Researcher: The target is a Fido domain-containing protein from the Terrabacteria group.

Target sequence: MIVYLDEDDLVAAATAFLGHPPAVRDFGLLSSALARPAASMYGVEAYPALDEKAAALLLSVTKNHALIDGNKRLGWVAVRLFYALNGVRLVMPQDTAYALVVGVAAGEIDDVETVARRLAEHVVRRES

Starting minibinder: SELKEKIKRVIREAIAVTQRLLAESSDREERRALKALIAQWKELYRKADAMDVAENKKTFIVMLNLVALVQEKLDPELAPKVERVIDEVLQ

Here is the predicted structure of the unmutated complex.
């Protein structure tokens, strides 16, 4: 069963890297981004694979611009938290992560499949 | 428990590293950010002390990942220690 992030998780994450509570421009956009990974139509998930869910999360958090500041960093932190909650560690180098997030924010990379493949190259499954 | 003590230890180490950086900083905005971070890590320490790990795994995983992420740039040696503790929480 997939563990999803909630609003409190994203607010806590943003607070940690901003050093103060985030200025949320639109809570509806934040909620929309949080719901994206579990999106389904007629019982069919839009993003059935874990890496696809993570990619959808990165794209929607980064591009929805729910915060006044820190949307790119929140997108990256959110994906790392999402993987961690689901028993996967994302070990992407900082320069690689920065390039991915900037490419997403600029619209240069905007499809779930491409983002999912990039993320999958840098995941390590945790042993039980 | 031994796991709770490991969690508290890595958070306490994060506090100490951040306090050292604050003591060395003369930039007003940097000092404000470091003080806020110390306060945040101290709150996480109080939560860790008061909570049962097994019953609150999600909360601990989120907390520890935030510590690891923020501390990567401040102290590269601490982040791997935090990651190992995260692995134990997930087991």
């Amino acid at each position: 069963m997939i563990v999803y992030l909630d609003e409190d998780d994203l607010v806590a994450a943003a607070t940690a890297f901003l050093g103060h509570p985030p200025a949320v421009r639109d809570f509806g956009l934040l909620s929309s981004a949080l719901a994206r990974p579990a999106a389904s139509m007629y019982g069919v998930e839009a993003y059935p694979a874990l890496d696809e869910k993570a990619a959808a999360l990165l794209l929607s958090v980064t591009k929805n611009h729910a915060l006044i500041d820190g949307n790119k960093r929140l997108g990256w932190v959110a994906v790392r938290l999402f993987y961690a909650l689901n028993g996967v560690r994302l070990v992407m180098p900082q320069d690689t992560a920065y390039a991915l997030v900037v490419g997403v924010a600029a619209g240069e990379i905007d499809d779930v499949e491409t983002v999912a493949r990039r993320l999958a190259e840098h995941v390590v499954r945790r042993e039980s | 428990s031994e796991l709770k003590e490991k969690i508290k230890r890595v958070i306490r180490e994060a506090i100490a590293v951040t306090q050292r950086l604050l003591a060395e900083s003369s930039d007003r905005e940097e000092r404000r950010a470091l003080k806020a971070l110390i306060a945040q890590w101290k709150e996480l320490y109080r939560k860790a002390d008061a909570m049962d790990v097994a019953e609150n795994k999600k909360t601990f995983i989120v907390m520890l990942n935030l510590v690891a992420l923020v501390q990567e740039k401040l102290d590269p040696e601490l982040a791997p220690k935090v990651e190992r503790v995260i692995d134990e929480v997930l087991q």

Modeller: Every structure and outcome here is predicted, not measured.

Researcher: Does the binder edit E72D give a better, worse or equivalent binder?

Modeller: Equivalent, by prediction. E72, on binder helix 3, forms a salt bridge with target R80, while the shorter aspartate makes no lasting contact. That bridge seems to contribute little. The starting design remains the baseline.

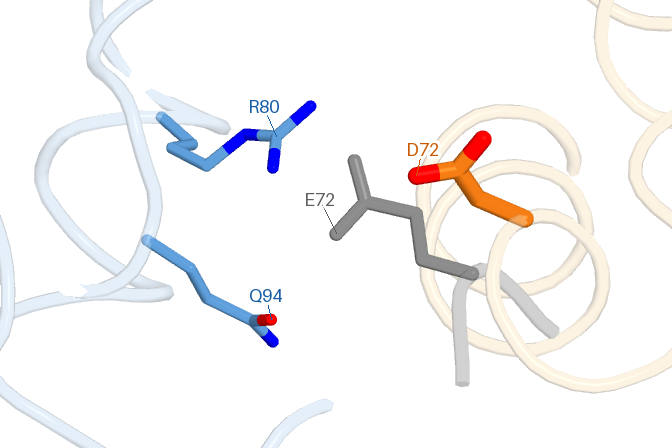
E72D near target R80 and Q94, with the old side chain gray, the new one orange and target residues blue. Each close-up shows one of several predicted models, with close polar atoms joined by dashes; only those that persist from model to model count as bonds in the text.

Researcher: How does L66R affect the favourability of binding?

Modeller: Predicted favourability drops sharply. Binder L66, on helix 3, rests against target A12, A13, A16 and L81, and the arginine mutant cannot be placed reliably. This nonpolar patch probably cannot accommodate a long, charged side chain.

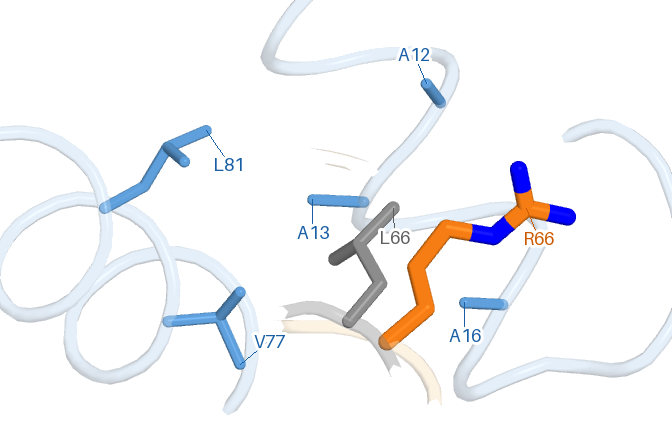
L66R with target A12, A13, A16, V77 and L81.

Researcher: What does L66V do to binding?

Modeller: It leaves predicted binding about unchanged, so leucine stays. Valine keeps target A13 and A16 but gives up A12 and L81, and binder A36 loses target G19. A smaller hydrophobic side chain apparently suffices.

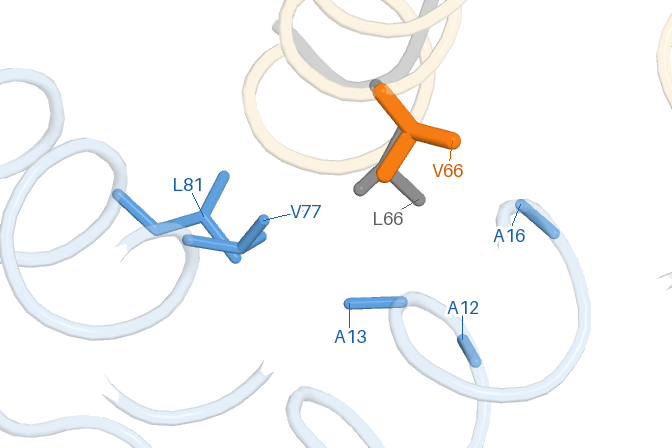
L66V with target A12, A13, A16, V77 and L81.

Researcher: Is L66F better, worse or equivalent?

Modeller: A worse binder in the model. Leucine's fit against the target's alanines gives way to an uncertain binding pose. Since valine is tolerated, the likely problem is the ring's bulk or shape.

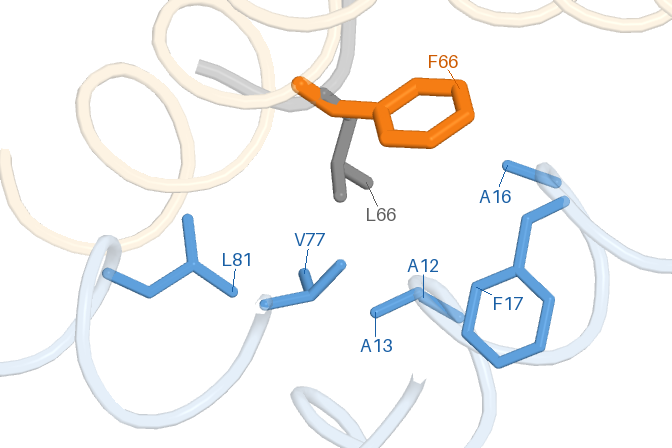
L66F with target A12, A13, A16, F17 and L81.

Researcher: How does V62E change the favourability of binding?

Modeller: It is predicted to fall steeply. Binder V62, on helix 3, lightly touches target D9, L81 and L85; with glutamate, no dependable pose emerges. A negative charge is plausibly unwelcome beside leucines and an aspartate, however light the original contact.

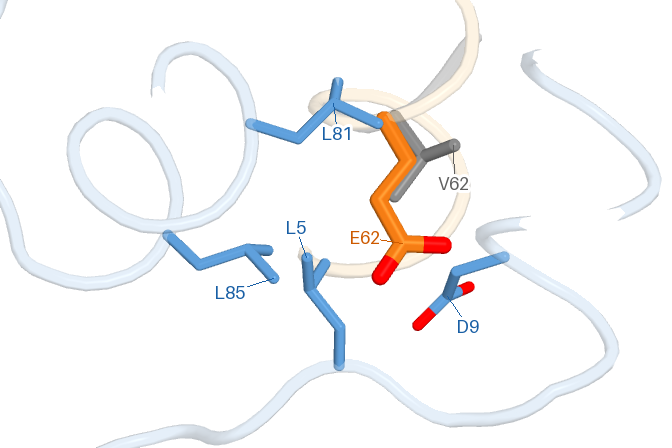
V62E laid onto the baseline pose, near target L5, D9, L81 and L85.

Researcher: Explain what L37W does to binding.

Modeller: It enhances predicted binding and joins the baseline. On binder helix 2, L37 only grazes target A16, whereas tryptophan hydrogen-bonds to that residue's backbone. Its ring NH is a donor that leucine lacks, which may explain the gain.

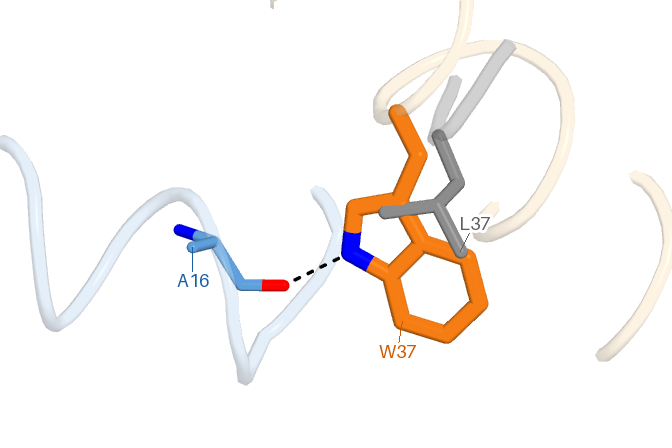
L37W beside target A16.

Researcher: Evaluate A36N, K58M and D87S together.

Modeller: A far worse predicted binder, with no trustworthy pose. In the baseline, binder A36 touches target G19, and binder D87 pairs with target R126. Binder K58 lies against target V3 and L85, hydrogen-bonds to Y4's backbone and forms salt bridges with D6 and D9. Methionine cannot supply those polar interactions, though the combined edits prevent assigning blame.

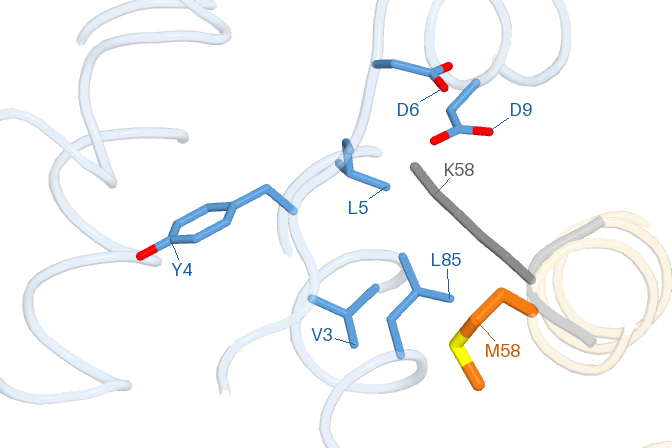
K58M laid onto the baseline pose, near target V3, Y4, D6, D9 and L85.

Researcher: How is favourability affected by K58V, I61R and L90P?

Modeller: Computed favourability goes far down. Binder V58 loses lysine's polar network and just brushes target V3. Binder R61 skims target A84 and L85, where isoleucine packed against L85, and binder P90 loses leucine's contact with target R126. Binder L66 and L69 also shed contacts. Proline may distort helix 4, but no edit is isolated.

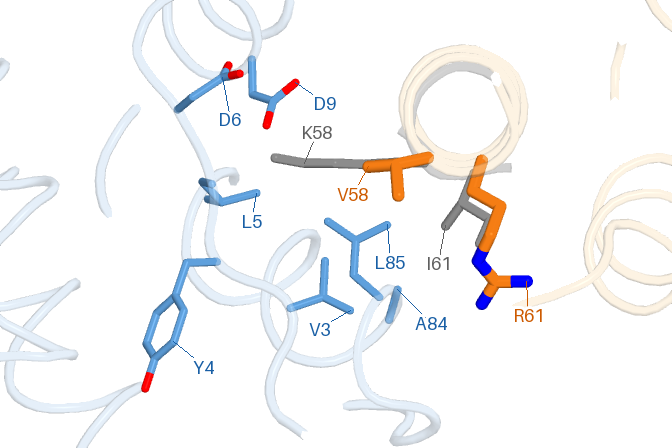
K58V and I61R with target V3, Y4, D6, D9, A84 and L85.

Researcher: What does V70Y do?

Modeller: It impairs predicted binding. At this helix 3 position, valine and tyrosine both only graze target A16, so the contacts do not explain the loss.

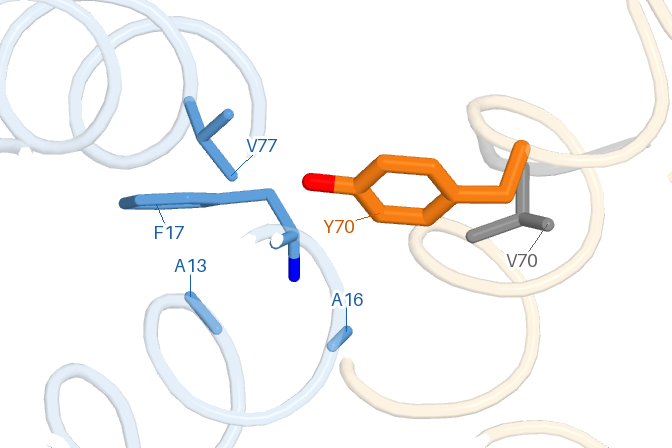
V70Y with target A13, A16, F17 and V77.

Researcher: Is the Q40V mutant better, worse or equivalent?

Modeller: Worse, by prediction. Binder Q40, on helix 2, lightly touches target A12, T15 and A16, while valine brushes only T15. The short, branched side chain may lack reach, or suit the helix less well.

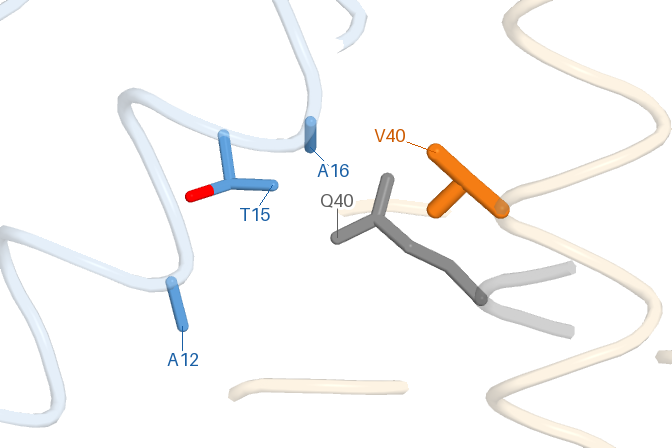
Q40V with target A12, T15 and A16.

Researcher: How does N65F affect the favourability of binding?

Modeller: Predicted favourability rises greatly, and this mutant becomes the baseline. Binder N65, on helix 3, contacts target L81; phenylalanine also covers V77 and R80, probably burying more nonpolar surface than the small amide can. Elsewhere, binder W37 gains target G19, binder L69 gains target F17, and binder D87 pairs with target R89. Binder V62 and L66 lose target L85 and L81, respectively.

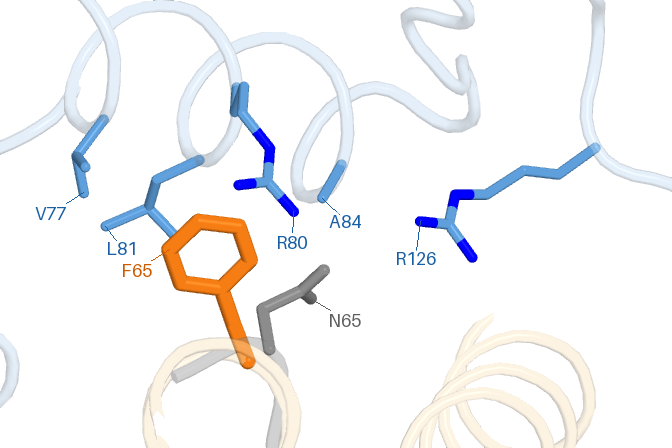
N65F with target V77, R80, L81, A84 and R126.

Researcher: Explain what L90D does to binding.

Modeller: Modelled binding is essentially unchanged, so leucine stays. Binder L90, on helix 4, now rests on target G87. Aspartate instead lies against target R126 and forms a salt bridge with it, while binder I61 gains target A84. The exchange appears roughly even.

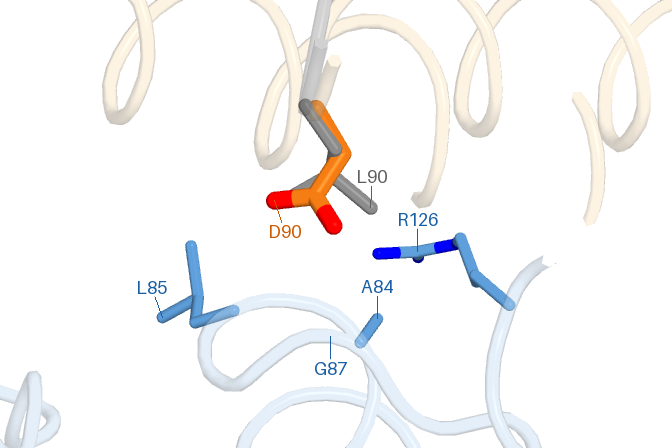
L90D with target A84, L85, G87 and R126.

Researcher: Evaluate A36T, Q40M and L44Y together.

Modeller: A better predicted binder, and all these helix 2 edits enter the baseline. Where alanine grazed target G19, threonine packs against it and hydrogen-bonds to its backbone. Methionine settles onto target T15 and A16, where glutamine only brushed T15. Tyrosine just reaches target A12, while leucine had no lasting contact. Binder R32 and F65 gain target H20 and A84, respectively, and binder L69 loses target F17. Closer packing along the helix may explain the gain, but no single edit can take credit.

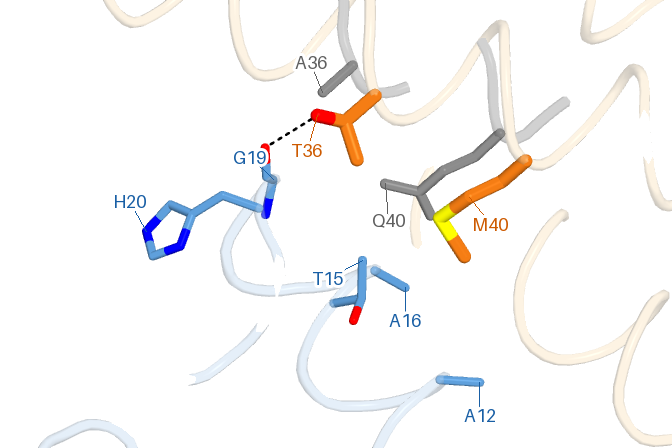
Q40M and A36T with target A12, T15, A16, G19 and H20.

Researcher: Does A33Q make binding more or less favourable?

Modeller: Predicted favourability is about the same, and alanine stays. Both residues, on binder helix 2, contact target G19, and glutamine adds a hydrogen bond to the backbone of target L18. That bond may merely repay the cost of taking a flexible amide out of water.

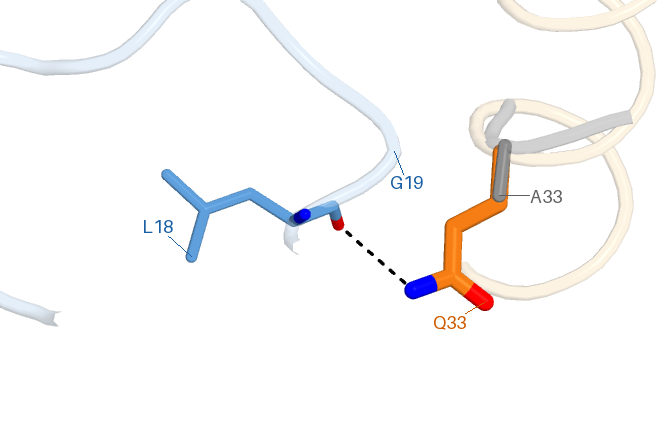
A33Q beside target L18 and G19.

Researcher: What do F65R, E72V and D87L do to binding?

Modeller: They severely impair predicted binding and leave the pose unresolved. In the baseline, binder F65 covers target V77, R80, L81 and A84, while binder E72 and D87 pair with target R80 and R126, respectively. Arginine plausibly suits a largely nonpolar patch beside target R80 poorly, though removing the acids could also contribute.

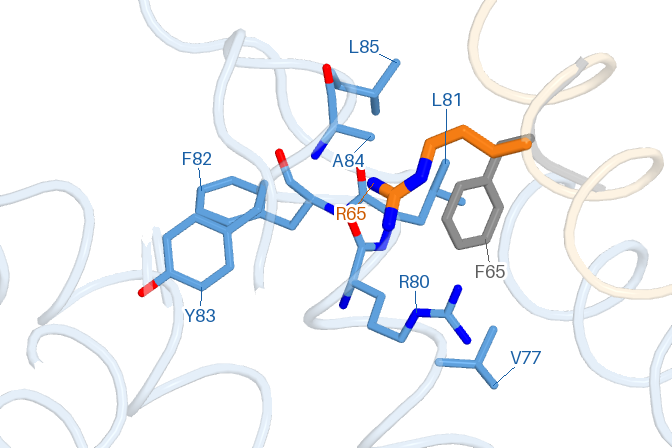
F65R laid onto the baseline pose, near target V77, R80, L81 and A84.

Researcher: Is E72L alone better, worse or equivalent?

Modeller: Equivalent in the model, so glutamate stays. Leucine loses the salt bridge to target R80 and makes no stable contact in its place. As with aspartate here, the bridge looks dispensable.

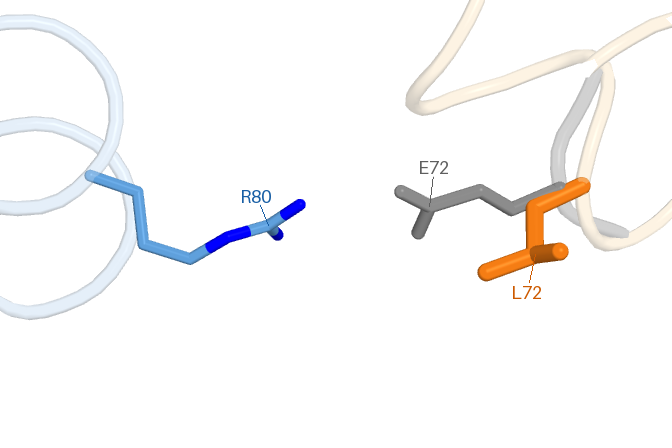
E72L beside target R80.

Researcher: How do R28P, L69Y and Q71M affect favourability?

Modeller: It is predicted to be largely unaffected, and the baseline stands. Binder positions 28 and 71 make no lasting target contact before or after. Binder Y69 keeps leucine's contact with target V77 and adds A16 and F17, but binder L66 loses target A16. Packing may simply be redistributed.

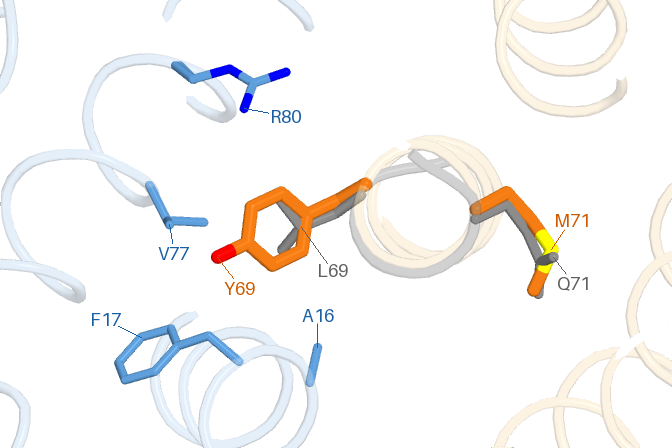
L69Y and Q71M with target A16, F17, V77 and R80.

Researcher: Explain what R32H, I61V and D87L do to binding.

Modeller: They leave predicted binding about level and are not kept. Binder H32 only skims target G19 and H20, where arginine packed against H20. Binder V61 retains target L85. Binder L87 touches target R126 without aspartate's salt bridge, binder E83 loses its own bridge to that arginine, and binder L90 loses target G87. These charge pairs seem optional, which points toward, without proving, K58M and F65R as the costly edits in the earlier mutants that changed D87.

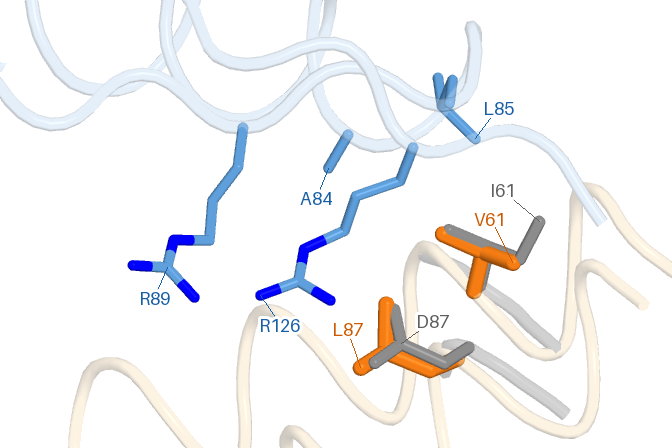
I61V and D87L with target A84, L85, R89 and R126.

Researcher: Which design ranks best overall?

Modeller: The baseline carrying A36T, L37W, Q40M, L44Y and N65F. It is predicted to bind far better than the start, with a confidently modelled interface.

Its sequence: SELKEKIKRVIREAIAVTQRLLAESSDREERRALKTWIAMWKEYYRKADAMDVAENKKTFIVMLFLVALVQEKLDPELAPKVERVIDEVLQ

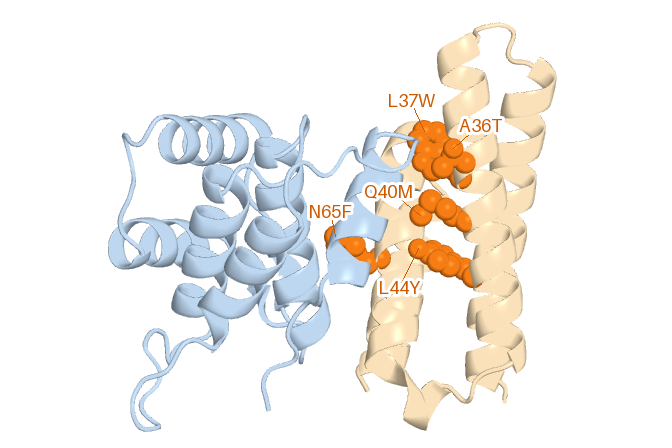
The whole final complex, with the target pale blue, the binder pale orange and side chains that differ from the start as orange spheres.

Researcher: What does this target want from a binder?

Modeller: The predictions favor a hydrophobic face on binder helix 3. That means phenylalanine at 65 over target V77, R80, L81 and A84, leucine or valine at 66 against target A13 and A16, and valine at 62 beside target L81 and L85. Lysine at binder 58, paired with target D6 and D9, looks worth keeping, though it is never edited alone.

On helix 2, they favor tryptophan at 37, hydrogen-bonded to the backbone of target A16, and, as a group, threonine at 36, methionine at 40 and tyrosine at 44 along the target's stretch from A12 to G19. Salt bridges to target R80 and R126 appear to matter less.

The predictions argue against glutamate at binder 62, arginine or phenylalanine at 66, tyrosine at 70, valine at 40 and, less certainly, arginine at 65. Above all, they favor keeping charge off the target's nonpolar patch and covering it with side chains sized to fit.